The target is single-stranded DNA-binding protein from Pedobacter.

Target sequence: MKNVINKVTLTGNAGTEVQIKNFTEKQKLARVSLAVNEYYKNIKGEPVKRTHWFQLVFWNEHADRALDTIKKGTRLTIEGRLQSLNYETKKGLKRQVTEIVVQTMQAINN

Starting binder sequence: MSMKEIKELAEEIFGPLGIEFSATRLSDDYVSVVIRSKSGVTVRATAEATDREILLQQLFQMLDFAEMLEN

Predicted starting complex, target first:
Amino acid sequence: MKNVINKVTLTGNAGTEVQIKNFTEKQKLARVSLAVNEYYKNIKGEPVKRTHWFQLVFWNEHADRALDTIKKGTRLTIEGRLQSLNYETKKGLKRQVTEIVVQTMQAINN
Amino acid sequence: MSMKEIKELAEEIFGPLGIEFSATRLSDDYVSVVIRSKSGVTVRATAEATDREILLQQLFQMLDFAEMLEN
């Protein structure tokens, strides 16, 4: 796979319980939202927290590990790739959704 | 993957569900896949066609989005 770099590493907290979808006995998907907090000062010098939300996707054996490991609030570090889909509603409205397909995950109890 | 292999995989997944699809090669590594659900929702993805497992996962993700949008 030449000249293709698609890698993201994030640390944050699970914002939901794990949501499972079974397509077949061999193909299952887990979804978890990830809250990534940034702390900075605004132009007035006041401390501010900004939370960035990402959707995590775990396939198959990764989904099983997510179910075993992740609860709402779990601190975790993930490595994965970005995946985008475009869709069109019945009324013709076009949207794009981006999710992170997780390849590795570690829960952190700090 | 060849276009034949890509279309065979997509037919294996979408055919039993009665979902119409099309696939168009964009490059050596990428294919455009479009599905239309029974309710008329269209999902389009630029899918990596370099790894069968990756492509499989992307096709199922397209189904999941179509299902979510029908509700």

Every structure here, and every gain, loss or lack of change, is a computed estimate rather than a measurement.

## Variant 1: T50E

We begin with T50E, in a binder loop where Thr50 has no lasting contact with the target. Predicted affinity is essentially unchanged. The glutamate finds no steady partner either, which probably explains why the added charge matters so little. We keep the starting design.

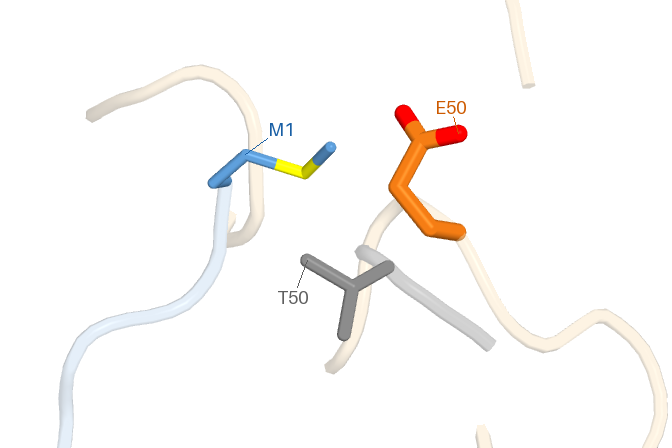
T50E near the target's Met1, with the old side chain gray, the new one orange and the target blue. In every panel, a dashed line is a polar contact in that particular model; the text follows the consensus of the predictions, so the two can differ.

## Variant 2: Y30L + F60D

Next comes Y30L + F60D. Tyr30, on the binder's strand 2, only grazes the target's Val4, while Phe60, on helix 2, rests against the target's Phe23, Thr24, Gln27 and Trp59.

This variant ranks lower. It cannot be placed reliably on the target, so we have no new contacts to read. A carboxylate would plausibly suit that aromatic patch poorly, though either mutation could contribute.

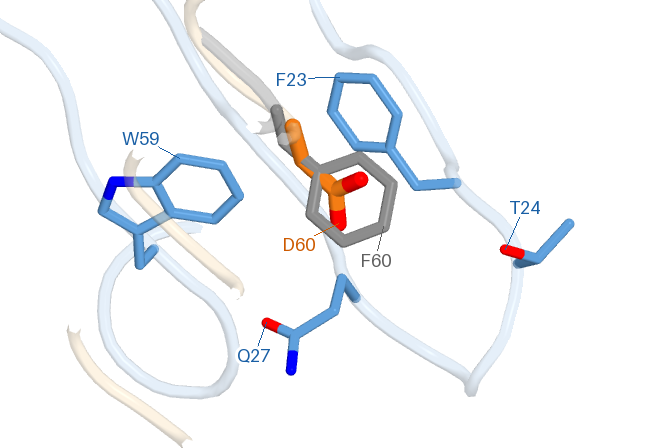
F60D beside the target's Phe23, Thr24, Gln27 and Trp59.

## Variant 3: T42I + L69A

Now take T42I + L69A. Thr42, on the binder's strand 3, pairs backbone to backbone with the target's Glu88, and Leu69, on helix 2, leans on the target's Tyr87.

The ranking holds level, so neither is kept. Ile42 preserves the pairing and adds packing against Glu88, and Ala69 still reaches Tyr87. New contacts, including the binder's Val43 with Tyr87, may offset the smaller alanine.

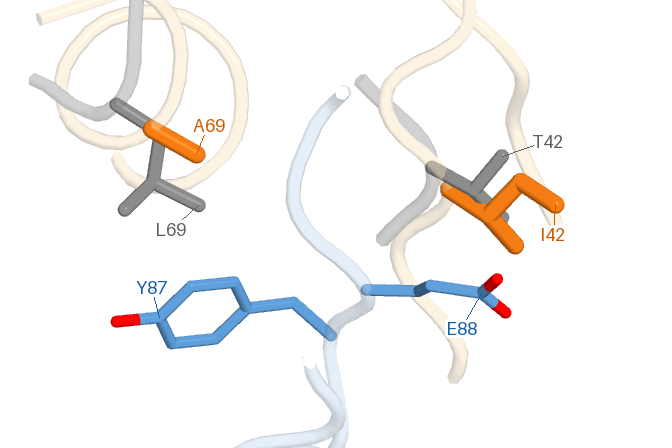
T42I + L69A with the target's Tyr87 and Glu88.

## Variant 4: F60L + D64S

F60L + D64S changes two residues on helix 2. The binder's Phe60 covers the target's aromatic patch, while Asp64 touches the target's Phe23 and forms salt bridges with its Lys21 and Arg31.

Predicted affinity increases, making this the best design so far. Leu60 still meets Phe23, Gln27 and Trp59, and Ser64 stays against Phe23 while hydrogen-bonding to Arg31. The binder's Gln57, Gln61 and Met68 gain contacts with the target's Gln27, Val57 and Arg31, respectively, although Gln61 leaves the target's Leu85. Perhaps smaller side chains let the helix settle better, but we cannot credit either mutation alone.

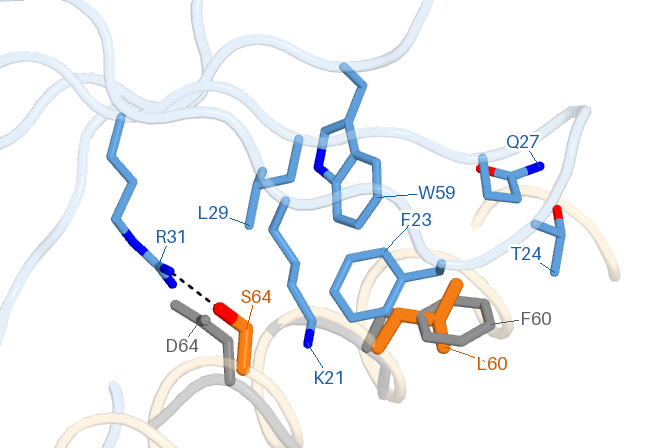
F60L + D64S among the target's Lys21, Phe23, Gln27, Arg31 and Trp59.

## Variant 5: Q61H

On that background, Q61H replaces a helix 2 glutamine that touches the target's Val57 and hydrogen-bonds to its Gln83 and Glu99.

The variant ranks lower. Histidine keeps both bonds and lies against the target's Trp59, Gln83 and Leu85, but the binder's Gln57 loses its bond to the target's Gln27. A rigid ring may fit here at its neighbours' expense.

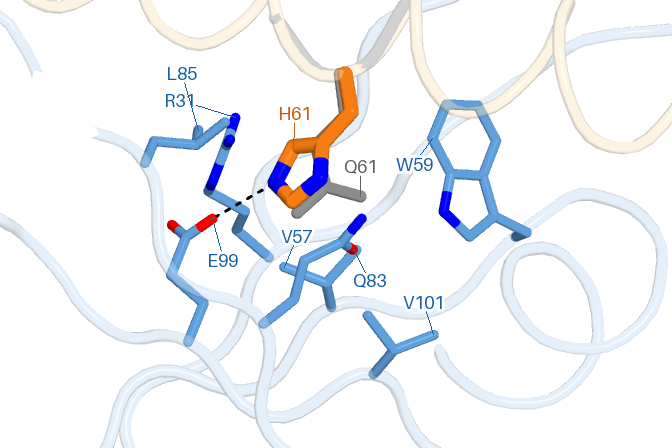
Q61H with the target's Val57, Trp59, Gln83, Leu85 and Glu99.

## Variant 6: E53D + L69S

E53D + L69S alters opposite ends of helix 2, where Glu53 hydrogen-bonds to the target's Gln27 and Leu69 sits against the target's Tyr87.

Here predicted affinity decreases. Asp53 has no stable contact, and Ser69 only brushes Tyr87. Aspartate is probably too short, and serine offers a ring little nonpolar surface, so either could be responsible.

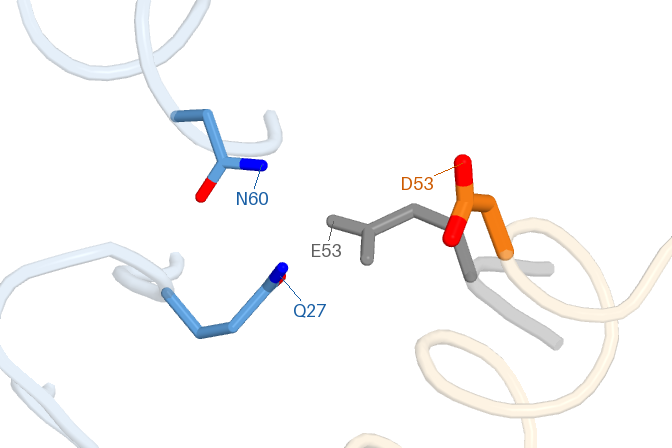
E53D near the target's Gln27 and Asn60.

## Variant 7: Q57M + F65Y

Staying on helix 2, consider Q57M + F65Y. Gln57 hydrogen-bonds to the target's Gln27 and touches its Trp59; Phe65 nestles among the target's Leu85, Tyr87 and Val97.

The pair ranks lower. Met57 keeps Trp59 but loses the hydrogen bond. Tyr65 trades Tyr87 for the target's Arg31 and Glu99, while the binder's Met68 loses Arg31. The missing amide or crowding by the new hydroxyl could explain the decline.

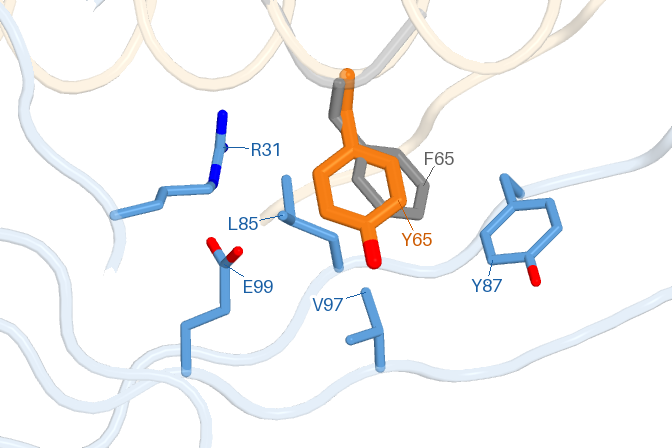
F65Y among the target's Arg31, Leu85, Tyr87, Val97 and Glu99.

## Variant 8: R44S

R44S takes us to strand 3, where the binder's Arg44 shares a backbone hydrogen bond with the target's Asn86.

This ranks higher and becomes the best design so far. Serine makes the same bond, so the contacts don't explain the gain. One possibility is that a long, positive side chain is a burden near this lysine-rich target.

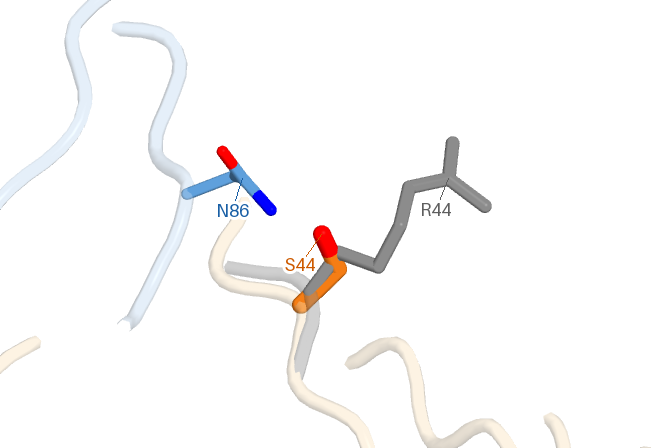
R44S opposite the target's Asn86.

## Variant 9: T42A + S64H

In T42A + S64H, we change Thr42, whose backbone pairs with the target's Glu88, and Ser64, which contacts the target's Phe23 and Arg31.

The result is a decrease in predicted affinity. Ala42 retains the pairing. His64 presses against the target's Lys21 and Phe23 but lacks the hydrogen bond to Arg31. That loss is a reasonable suspect, although alanine also favors strands less than threonine does.

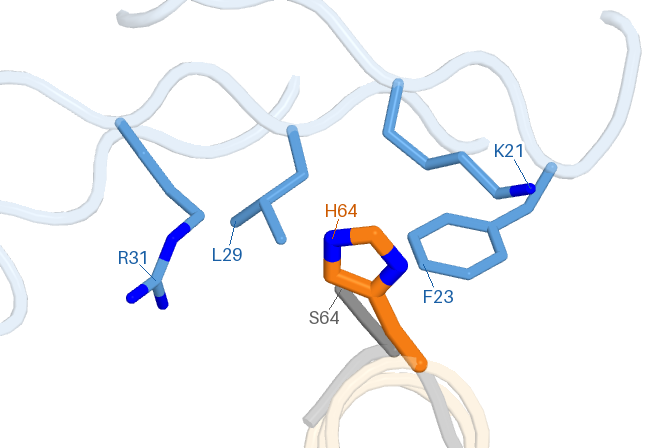
S64H with the target's Lys21, Phe23, Leu29 and Arg31.

## Variant 10: L56F + Q57M

What about L56F + Q57M? Both helix 2 residues contact the target's Gln27, Leu56 by packing and Gln57 through a hydrogen bond.

The variant ranks lower. Phe56 still touches Gln27 and Met57 the target's Trp59, but Gln27 loses its bonds to binder positions 53 and 57. Nonpolar contact seems a poor substitute for those polar partners.

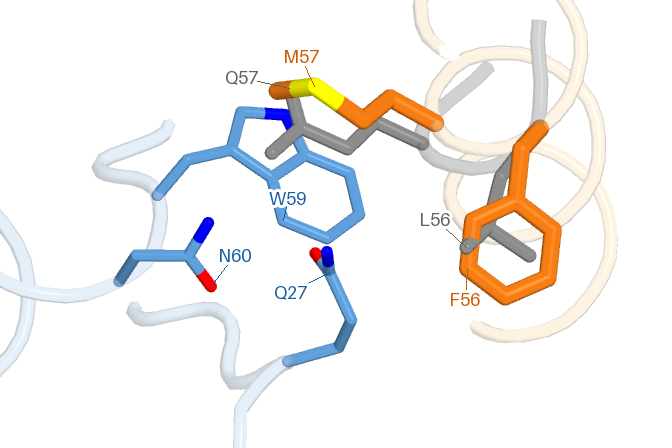
L56F + Q57M beside the target's Gln27, Trp59 and Asn60.

## Variant 11: A45M + F65M

A45M + F65M involves both strand 3 and helix 2. Ala45 scarcely reaches the target's Ser84 and Leu85, while Phe65 contacts its Leu85, Tyr87 and Val97.

Predicted affinity increases, and we carry both forward. Met45 lies against the target's Gln83 and Leu85, and Met65 against Val97. The binder also gains packing from Ser39 to the target's Lys90, a salt bridge from Glu48 to its Arg81, and a hydrogen bond from Gln58 to its Gln83. Together, two flexible methionines may fill this space more evenly.

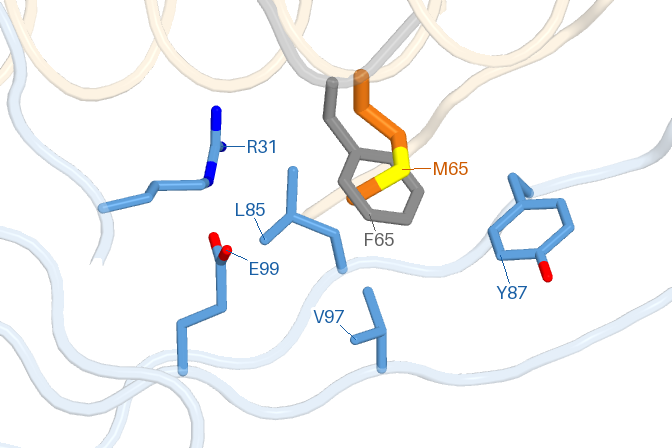
F65M with the target's Leu85, Tyr87 and Val97.

## Variant 12: E48D + Q57R

E48D + Q57R changes the strand 3 glutamate that bridges to the target's Arg81 and the glutamine that meets its Gln27 and Trp59.

It ranks about level with the best design so far, which stays. Asp48 has no steady partner, and Arg57 keeps only Trp59. Apparently neither lost polar contact is indispensable in this combination.

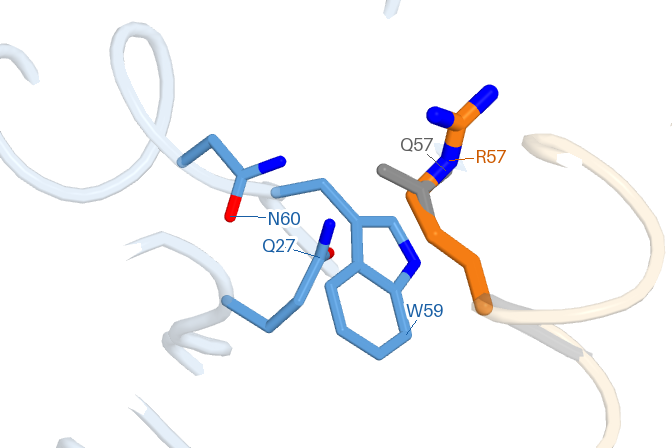
Q57R near the target's Gln27, Trp59 and Asn60.

## Variant 13: E48D + E67Q

E48D + E67Q involves two salt bridges, from the binder's Glu48 to the target's Arg81 and from Glu67, on helix 2, to the target's Lys21.

Predicted affinity hardly moves. Gln67 hydrogen-bonds to Lys21, which may be enough. Asp48 leaves Arg81 and skims the target's Lys2, which the binder's Asp29 and Tyr30 now also contact. We keep neither mutation.

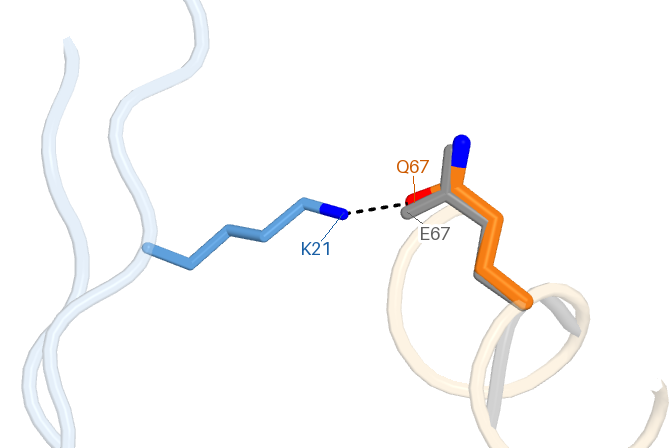
E67Q beside the target's Lys21.

## Variant 14: S39E + E48D

With S39E + E48D, we replace a loop serine resting on the target's Lys90 and again shorten the partner of the target's Arg81.

There is no real change in rank. Glu39 makes only glancing contact with Lys90, while Asp48 forms a salt bridge with the target's Lys2, joined there by the binder's Tyr30 and Thr50. Gains and losses may simply balance.

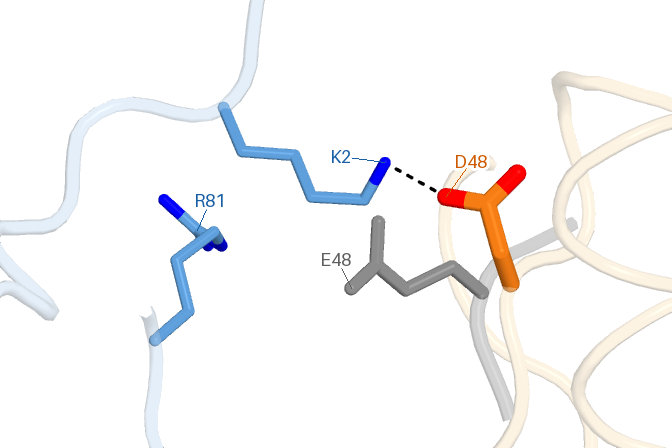
E48D with the target's Lys2 and Arg81.

## Variant 15: S39E

Now we see S39E alone, at the binder's contact with the target's Lys90. Predicted affinity stays about the same. Despite the opposite charges, glutamate hardly engages the lysine, perhaps because both remain well solvated. Comparison with the previous variant suggests that E48D is roughly neutral too.

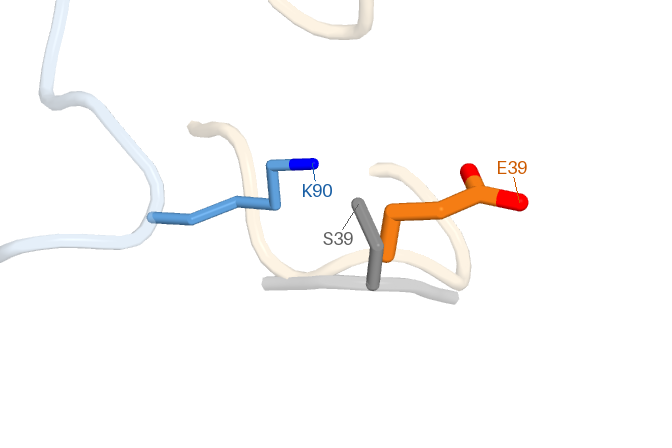
S39E near the target's Lys90.

## Variant 16: E48Q + L69E

E48Q + L69E neutralizes the binder's partner for the target's Arg81 and puts a charge where leucine meets the target's Tyr87.

This variant ranks far lower. Gln48 has no lasting contact, and the binder's Ser39 loses the target's Lys90, although Glu69 still touches Tyr87 and even hydrogen-bonds to it. Since other variants tolerate losing the Arg81 bridge, the likelier cost is partly burying a carboxylate at position 69, but no variant isolates it.

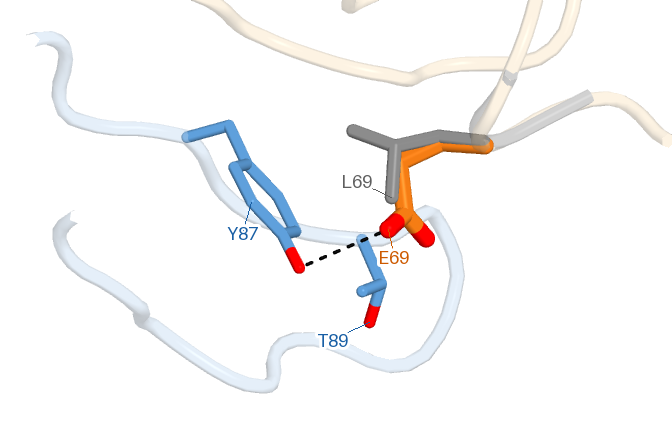
L69E with the target's Tyr87 and Thr89.

## Variant 17: Q61F

Q61F returns to the binder glutamine that hydrogen-bonds to the target's Gln83 and Glu99. Predicted affinity decreases. Phenylalanine lies against both, and against the target's Leu85, but supplies neither bond. Covering polar groups without giving them partners probably costs more than the packing returns.

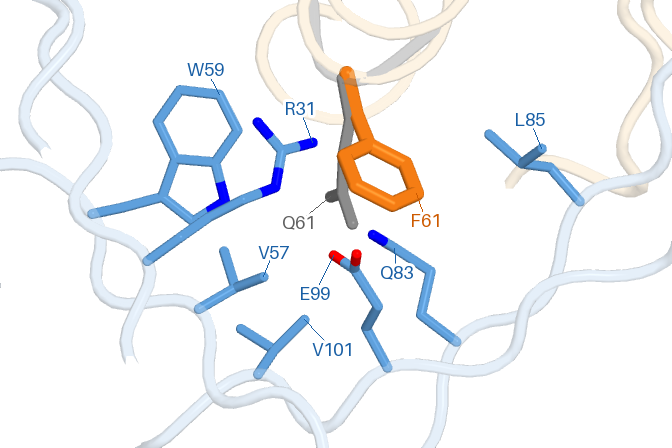
Q61F among the target's Trp59, Gln83, Leu85 and Glu99.

## Variant 18: E67Q

E67Q by itself removes the binder's charge from the salt bridge with the target's Lys21. The ranking is effectively tied. Glutamine again forms a hydrogen bond instead, suggesting that a neutral polar partner suffices, even though the binder's Met65 slips off the target's Val97.

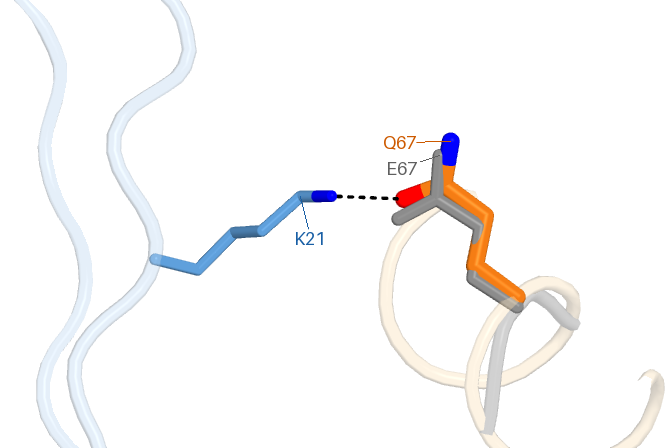
E67Q and the target's Lys21.

## Variant 19: A49V

A49V enlarges a binder loop residue with no consistent target contact. Predicted affinity is much as before, and the mutation is not kept. Valine makes no steady contact either, so the extra bulk presumably has nothing to act on.

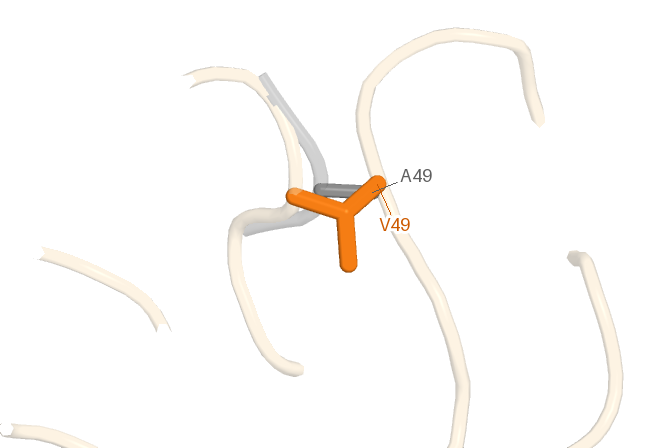
A49V, with no target residue close enough to draw.

## The final design

The overall best is variant 11, carrying R44S + A45M + F60L + D64S + F65M. It ranks far higher than the start, and its interface is predicted with confidence.

Final binder sequence: MSMKEIKELAEEIFGPLGIEFSATRLSDDYVSVVIRSKSGVTVSMTAEATDREILLQQLLQMLSMAEMLEN

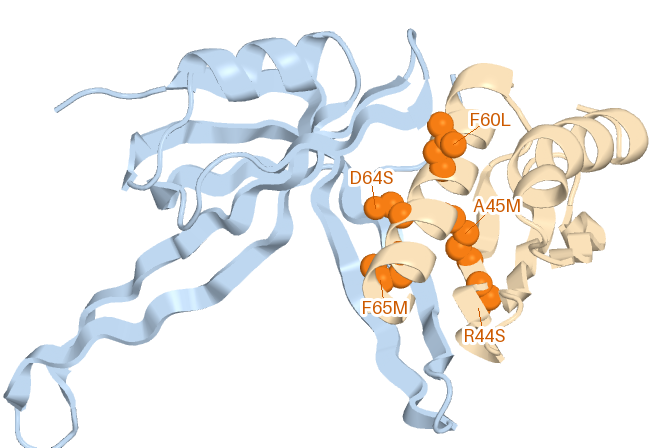
The final complex, with the target pale blue, the binder pale orange and side chains that differ from the start as orange spheres.

So what does this target want? The predictions favor a strand and a helix working together. On the binder's strand, positions 42 and 44 pair through their backbones with the target's Glu88 and Asn86, with serine preferred to arginine at 44. Methionines at binder positions 45 and 65, favored as a pair, cover the target's Leu85 and Val97.

On the helix, the predictions favor leucine at 60, against the target's Phe23 and Trp59, together with a small serine at 64 for its Arg31. They favor glutamine at 61 for the target's Gln83 and Glu99, long polar side chains at 53 and 57 near its Gln27, and a nonpolar residue at 69 against its Tyr87. Binder positions 39, 49, 50 and 67 tolerate the changes tried, as does 48 with aspartate.

The clearest thing to avoid is a ring at 61. Paired mutations also argue against aspartate at 53 or 60, methionine at 57, histidine at 64, and serine or especially glutamate at 69.